# An antibody Fv interface on Mini-ribonuclease 3

## The target surface

The binder covered a largely helical surface of Mini-ribonuclease 3, formed by stretches that lie far apart in sequence. Charged side chains sat beside leucines and prolines there, and adjoining loops exposed backbone groups for hydrogen bonding.

Target sequence: MALDYRILPGAALAYVGDAAFEVLVRRRLIEEGQTQSGKMSRLALSYVKATAQSEAADRILPLLTEEESDIFRRGRNAHGISAPKSAGTGEYRRATGLEALFGFLYLSGQDARAKELFLAAFPKVETEKTEGACP

Starting Fv: VH: QVQLQQSGPRLVRPSQTLSLTCAISGDSITGSSVFWSWIRQSPSRGLEWLGRTSAGSTITNEYAVSVKSRITVNPDTSRNQFTLQLNSVTPEDTALYYCARSYPEVLFGAFDYWGQGTLVTVSS VL: QSALTQPASVSGSPGQSITISCTGTSSDVVNIDAVTWYQQHPDKAPKVLLYYASRRASGVSSRFSGSKSGNTASLTISGLQAEDQADYHCSSFARNAQYVFGGGTKLTVL

Predicted starting complex, target first:
């Protein structure tokens, strides 16, 4: 039978979304001229940390369709499976919601939408000469 | 390079269906990471986005709330074109209709190629 | 119904600079750094000038520049020329996967 990604557990979607989101991050870094993997790993932290993902979620939540919002909430509200608890539950839960959303978009083949939401989540506002002056 | 060529009737009677076609050359309707939209323009409402389709690995559509109950956008991958159908039209649907491409990763929210426009009049 | 507000008209003389504003009515709309500016001459489709608030599209003169502050994006045209006389539209991605355009601004070059 065809897999219905809309009914997958939020934790499973977030698990896939962790990888799918990372691909988008690494693609962004390549497009910005980064080619050294050690430097790319350091720069990626500004995208993949739970605080960064939580703030990104604030930027995209209004843009979501009803279906996308339902998926985000399922990831945010995931419980009891293997999601670790933390004192900053709001940030961690929103980050998990974001990853579940990107997992859903990936699994359902919505590449254009995933790229559109990623750009909304991480705008290129300060864009002139991005100094790649890490260390 | 990329060109969008529109066709369809220019006069439609109230309560009928407005149907327009946008033929694409220099690009594929199944092109990775693009959206294909319909936009209309009138003196009273200016530019108004109506809806879009993406015909990548799955077909996904999104429609403007104002027309969602009456609109369909259909890709036709075999002819490299997409259509607008707007049901139950009234004179308020009289406008210059455009098709357009958007490229979310490079030109987020930007429509970089437009059709030539089709002025559609809805009257008796 | 536009969530983006533009002045209806602006004018300037050749050689001057002018600025056209595009103001969002809600922080949810303005949280998107994706304002696009279009130029539209009579009887022509709109043409992208700037995207992502400040990036020039290919082939667009450096006389066109953009900025964003708070919930307002601004298009600045320096060194006005007669051919700059056109309508200018802003647009952005809006709530619930919607796209919105501003009402448009008619620029007259005196």
């Amino acid at each position: 039978m065809a897999l219905d990604y809309r009914i997958l557990p939020g934790a499973a979607l977030a698990y896939v979304g962790d990888a799918a989101f990372e691909v988008l991050v690494r693609r962004r870094l390549i497009e910005e001229g980064q080619t050294q993997s050690g430097k790319m790993s350091r720069l990626a932290l500004s995208y993949v940390k739970a605080t960064a993902q939580s703030e990104a979620a604030d930027r995209i939540l209004p843009l979501l369709t009803e279906e996308e919002s339902d998926i985000f909430r399922r990831g945010r509200n995931a419980h009891g499976i293997s999601a670790p608890k933390s004192a900053g539950t709001g940030e961690y839960r929103r980050a998990t919601g974001l990853e579940a959303l990107f997992g859903f978009l990936y699994l359902s083949g919505q590449d254009a939408r995933a790229k559109e939401l990623f750009l909304a989540a991480f705008p290129k506002v300060e864009t002139e000469k991005t100094e790649g002056a890490c260390p | 390079q990329v060109q969008l060529q529109q066709s369809g009737p220019r006069l439609v009677r109230p309560s009928q269906t407005l149907s327009l076609t946008c033929a694409i050359s220099g690009d594929s309707i199944t092109g990775s990471s693009v959206f294909w939209s319909w936009i209309r323009q009138s003196p009273s409402r200016g530019l108004e986005w109506l809806g879009r389709t993406s015909a990548g690995s799955t077909i996904t559509n999104e429609y403007a709330v104002s027309v969602k109950s009456r609109i369909t956008v259909n890709p036709d991958t075999s002819r490299n074109q997409f259509t607008l159908q707007l049901n139950s039209v009234t004179p308020e649907d009289t406008a210059l209709y455009y098709c357009a491409r958007s490229y979310p990763e490079v030109l987020f929210g930007a429509f970089d190629y437009w059709g030539q426009g089709t002025l559609v009049t809805v009257s008796s | 119904q536009s969530a983006l507000t533009q002045p209806a008209s602006v004018s300037g003389s050749p050689g001057q600079s002018i600025t056209i504003s595009c103001t969002g009515t809600s922080s949810d709309v303005v949280n998107i750094d994706a304002v696009t500016w279009y130029q539209q001459h009579p009887d022509k489709a709109p043409k992208v000038l700037l995207y992502y608030a400040s990036r020039r599209a290919s082939g667009v003169s450096s006389r066109f520049s953009g900025s964003k502050s708070g919930n307002t994006a601004s298009l600045t045209i320096s060194g006005l020329q007669a051919e700059d006389q056109a309508d200018y539209h802003c647009s952005s991605f809006a709530r619930n996967a919607q796209y919105v355009f501003g009402g448009g601004t008619k620029l007259t070059v005196l």

All structures and effects on binding described here came from a structure prediction model and are best read as plausible estimates, since nothing was measured. Residues are numbered sequentially along each chain, without an antibody numbering scheme. Binder residues are labelled heavy-chain or light-chain, and unlabelled residues belong to the target.

In the starting model, the heavy chain covered the stretch from S108 to L119 and reached R27, while the light chain lay against P62, L63, E116 and P123. Each mutant was built on and compared with the current lead, the best design up to that point.

## Around E116, P123 and P62

Heavy-chain F35T, in CDR-H1, ranked far lower than the starting design. The phenylalanine had rested against A112, R113 and E116, and with threonine the model could not place the binder reliably. An aromatic ring can cover both an alanine and the aliphatic stems of charged residues, and threonine was probably too small to do the same. The starting design was retained.

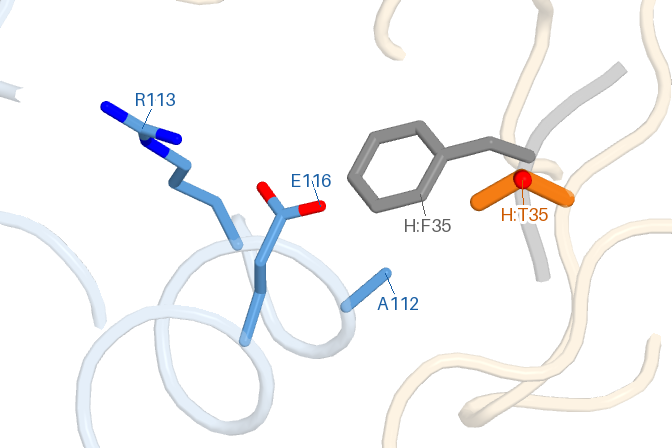
Heavy-chain F35T is shown with the old side chain in gray, the new one in orange, and target A112, R113 and E116 in blue. These views use one predicted model apiece and draw its polar contacts as dashes; the text goes by what most predictions agree on, which may be fewer bonds.

Heavy-chain S102Y, in CDR-H3, was predicted to boost binding. The serine had made no consistent contact with the target, whereas the tyrosine just reached E116. Heavy-chain S33 meanwhile stopped packing against K115. These changes did not readily explain the gain, although the ring may have filled space or steadied the loop. This mutant became the current lead.

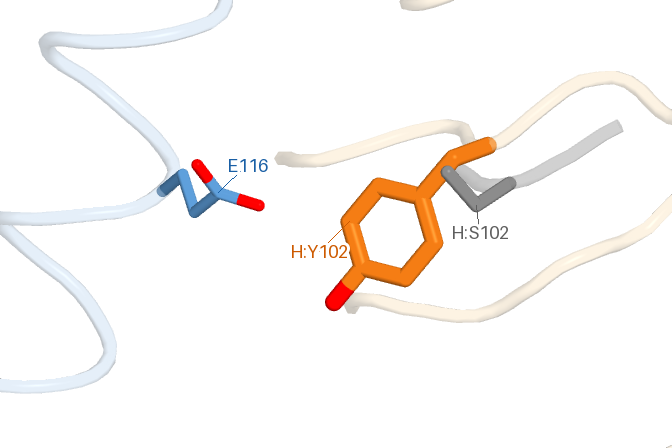
Heavy-chain S102Y is shown beside target E116.

Light-chain D33K, in CDR-L1, underperformed in silico and was dropped. In the current lead the aspartate lay against P123, but the lysine found no lasting partner. The longer, more flexible side chain may have fitted less well beside the proline, though the reversal of charge could also have mattered.

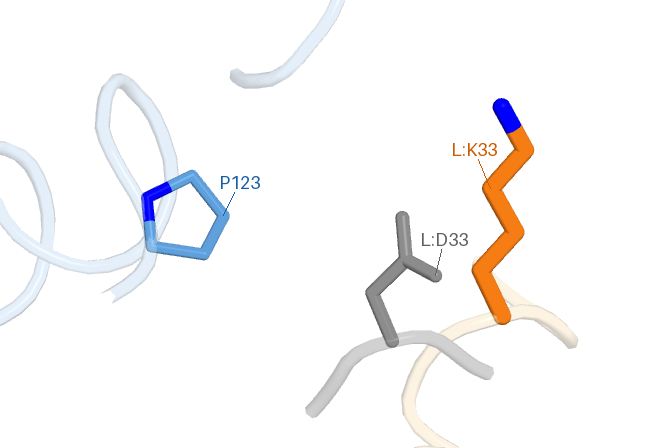
Light-chain D33K is shown next to target P123.

Light-chain N96G, in CDR-L3, left the ranking essentially unchanged. Asparagine and glycine made the same backbone-to-backbone hydrogen bond with P62. Such a bond needs no side-chain atoms, which probably explained why glycine was tolerated. The current lead kept its asparagine.

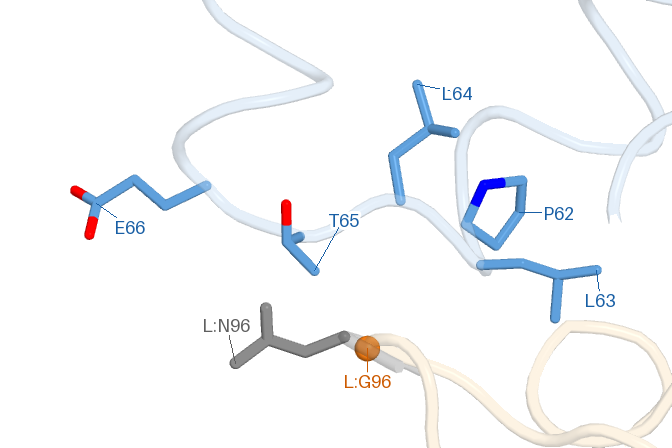
Light-chain N96G is shown along the target segment from P62 to E66.

## CDR-H3 and the surrounding loops

Heavy-chain P104W+V106E, in CDR-H3, was much less likely to bind, by the model. The proline had sat against A112, K115 and E116, and the tryptophan kept only A112 and K115. The valine had nestled among L24, R27, R28 and F118, with a hydrogen bond from its backbone to R28, whereas the glutamate lay against E31, another acidic residue.

The binder also shifted. Heavy-chain L107 gained contact with F118 and light-chain Y52 with K124, but heavy-chain E105 moved away from E31 and lost its salt bridges to R27 and K115. Either the bulky ring or a charge on a partly nonpolar patch could have displaced the loop. Neither mutation was kept.

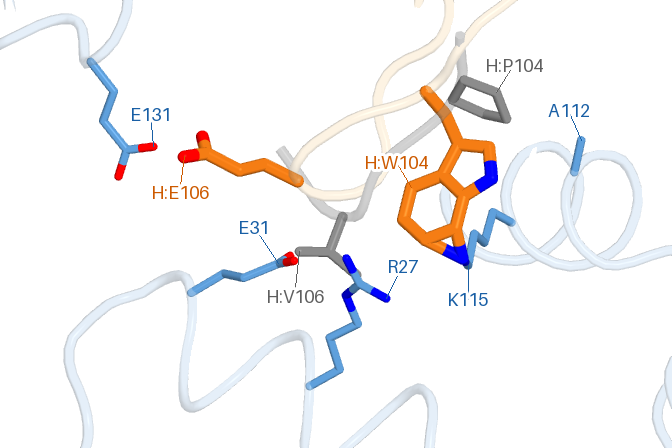
Heavy-chain P104W+V106E is shown near target R27, E31, A112 and K115, with the earlier binder superposed on the new pose.

Heavy-chain V106G + light-chain R95Y was predicted to diminish binding sharply and was discarded. The glycine gave up the valine's contacts with L24, R27, R28 and F118. In CDR-L3, the tyrosine pressed against P62, which the arginine had only grazed. Lost nonpolar packing and a more flexible CDR-H3 offered a plausible explanation, but the effects of the two mutations could not be separated.

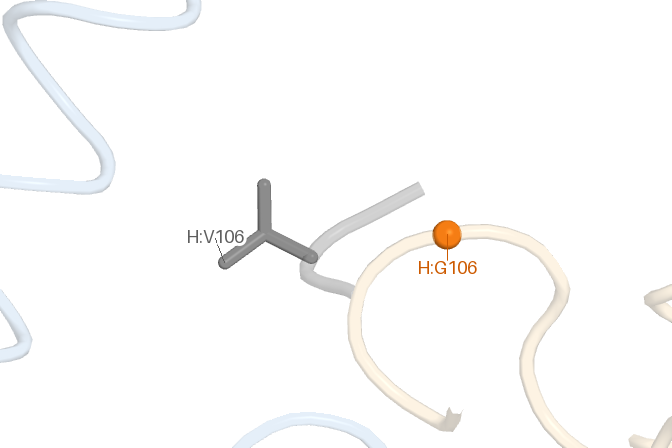
Heavy-chain V106G is shown with the earlier binder superposed on the new pose and no target residue near enough to draw.

Heavy-chain F108M, in CDR-H3, ranked lower than the current lead. Both side chains made only glancing contact with L119, so the contacts did not account for the difference. The rigid ring, which was retained, may have supported the loop better than a flexible methionine.

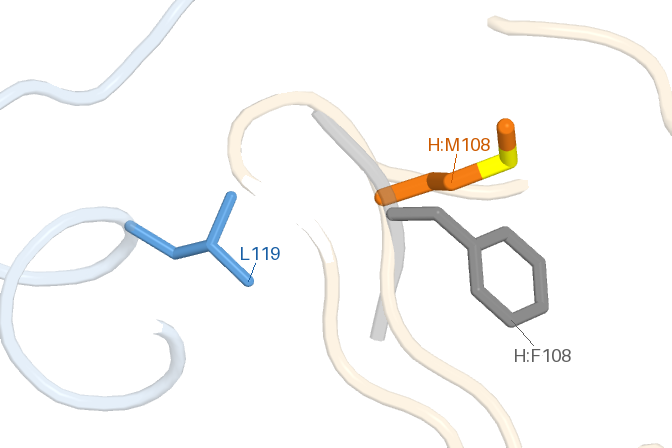
Heavy-chain F108M is shown beside target L119.

Light-chain R95A made the Fv less likely to bind, by the model. The arginine had brushed P62, and the alanine brushed P62 and L63. The clearer changes lay elsewhere: light-chain N96 lost its backbone hydrogen bond to P62, light-chain F93 came away from L63, and heavy-chain P104 came away from E116. The arginine may therefore have helped to position other residues, and it was kept.

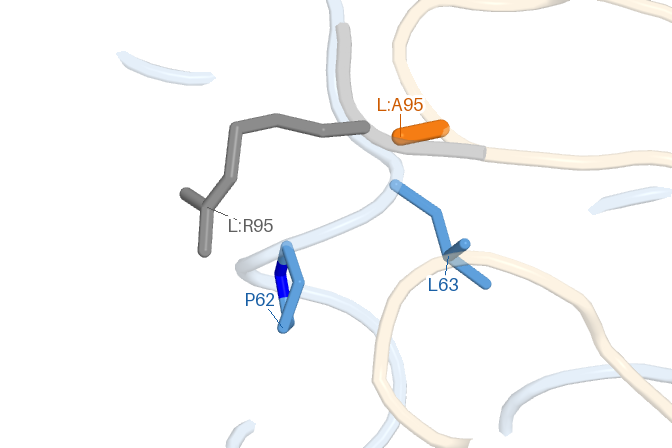
Light-chain R95A is shown with target P62 and L63.

Heavy-chain T60L, in CDR-H2, underperformed the current lead in silico and was set aside. Leucine lay against Q110 as threonine had, but nearby heavy-chain T58 lost its hydrogen bond to the S108 backbone. The smaller, polar threonine may have let CDR-H2 sit more closely along this edge of the site.

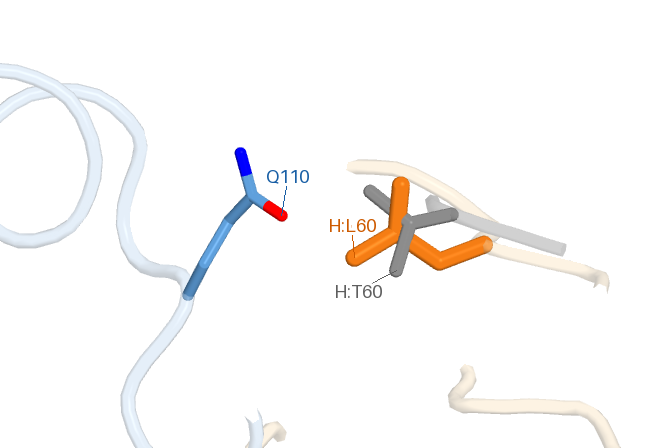
Heavy-chain T60L is shown next to target Q110.

Heavy-chain P104H+G109M ranked far lower and was not carried forward. In the current lead, the proline contacted A112, K115 and E116, and the glycine lay just within reach of L119. The mutant gave no dependable pose from which to read new contacts. Larger side chains may have crowded CDR-H3 against the target helix, although neither mutation was tested alone.

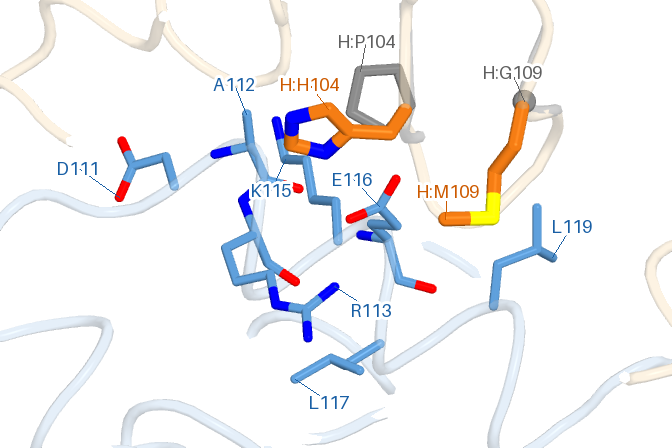
Heavy-chain P104H+G109M is shown overlaid on the earlier design's pose, near target residues including A112, K115, E116 and L119.

Heavy-chain E105R + light-chain D33N was far less likely to bind, by the model. The glutamate had formed salt bridges with R27 and K115 despite lying near E31, and the aspartate had rested on P123. The model found no convincing placement for the mutant. An arginine facing R27 and K115 would be expected to turn attraction into repulsion, but the light-chain mutation may also have contributed. The current lead stood.

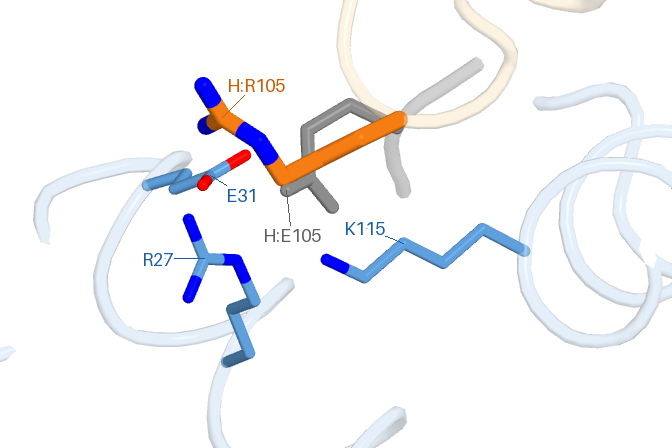
Heavy-chain E105R is shown overlaid on the earlier design's pose, with target R27, E31 and K115.

## The L63 and E116 patches

Light-chain A34L, in CDR-L1, outperformed the current lead in silico. The alanine had no regular contact with the target, whereas the leucine reached L63. The binder shifted, so that light-chain Y52 gained a hydrogen bond to the L119 backbone, light-chain N96 exchanged its backbone partner P62 for L64, and heavy-chain F35 left R113. Nonpolar packing between the leucines probably helped, perhaps along with the new pose. The mutation joined heavy-chain S102Y in the current lead.

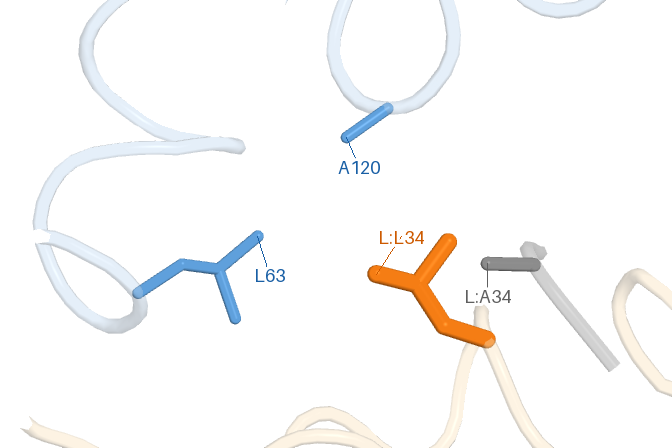
Light-chain A34L is shown with target L63 and A120.

Heavy-chain R52S, in CDR-H2, was predicted to diminish binding. The arginine had formed a salt bridge with E116 while lying close to the like-charged R113, and the serine engaged neither. Heavy-chain F35 regained R113, and heavy-chain S57 traded its hydrogen bond to the G109 backbone for packing there and a hydrogen bond to D111. The salt bridge apparently outweighed both these gains and any relief of repulsion, and the arginine stayed.

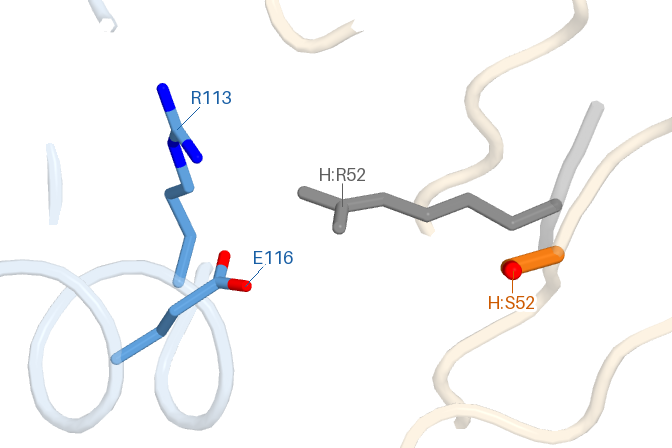
Heavy-chain R52S is shown near target R113 and E116.

Heavy-chain P104V + light-chain F93L ranked higher and became the current lead. The proline had by then been contacting only E116, whereas the valine covered A112, K115 and E116. In CDR-L3, the leucine preserved the phenylalanine's contacts with L63 and E116. New packing appeared between heavy-chain S32 and D111, heavy-chain F35 and R113, and heavy-chain V106 and L24, while heavy-chain Y102 lost the packing and hydrogen bond it had developed with E116. A compact, branched valine may have suited the helix surface, but the gain could not be assigned to either mutation alone.

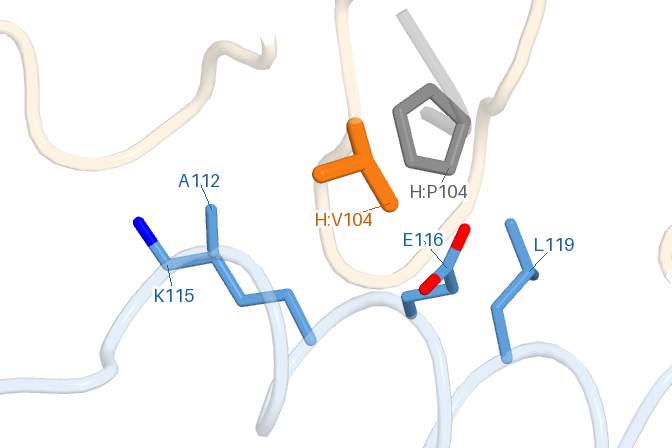
Heavy-chain P104V is shown against target A112, K115, E116 and L119.

## The interface as a whole

The best design carried heavy-chain S102Y+P104V and light-chain A34L+F93L. It ranked far higher than the starting Fv, and its interface was predicted with confidence.

Final Fv: VH: QVQLQQSGPRLVRPSQTLSLTCAISGDSITGSSVFWSWIRQSPSRGLEWLGRTSAGSTITNEYAVSVKSRITVNPDTSRNQFTLQLNSVTPEDTALYYCARYYVEVLFGAFDYWGQGTLVTVSS VL: QSALTQPASVSGSPGQSITISCTGTSSDVVNIDLVTWYQQHPDKAPKVLLYYASRRASGVSSRFSGSKSGNTASLTISGLQAEDQADYHCSSLARNAQYVFGGGTKLTVL

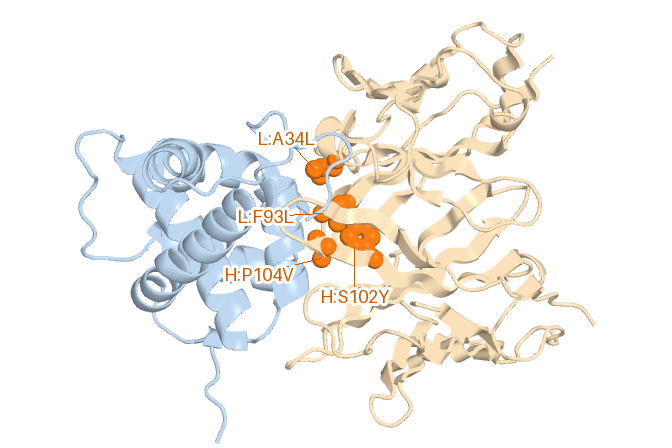
The final complex is shown with the target in pale blue, the binder in pale orange, and side chains that differ from the start as orange spheres.

Along the target helix bearing A112, K115 and E116, the predictions favored an aromatic ring at heavy-chain 35 and an arginine at heavy-chain 52 to pair with E116. They also preferred aromatic residues at heavy-chain 102 and 108, despite little direct contact. Paired mutations suggested, less firmly, compact nonpolar side chains at heavy-chain 104 and 106, the latter facing L24 and F118, and an acid at heavy-chain 105 to meet R27 and K115.

Around L63, the predictions favored leucine at light-chain 34 and accommodated it at light-chain 93. Light-chain 96 appeared to work through its backbone, while light-chain D33, light-chain R95 and heavy-chain T60 were best left alone. The changes to avoid, by the model, were removing the ring at heavy-chain 35 or the salt bridge to E116, along with combinations that put bulky residues at heavy-chain 104 and 109, a positive charge at heavy-chain 105, or glycine or glutamate at heavy-chain 106.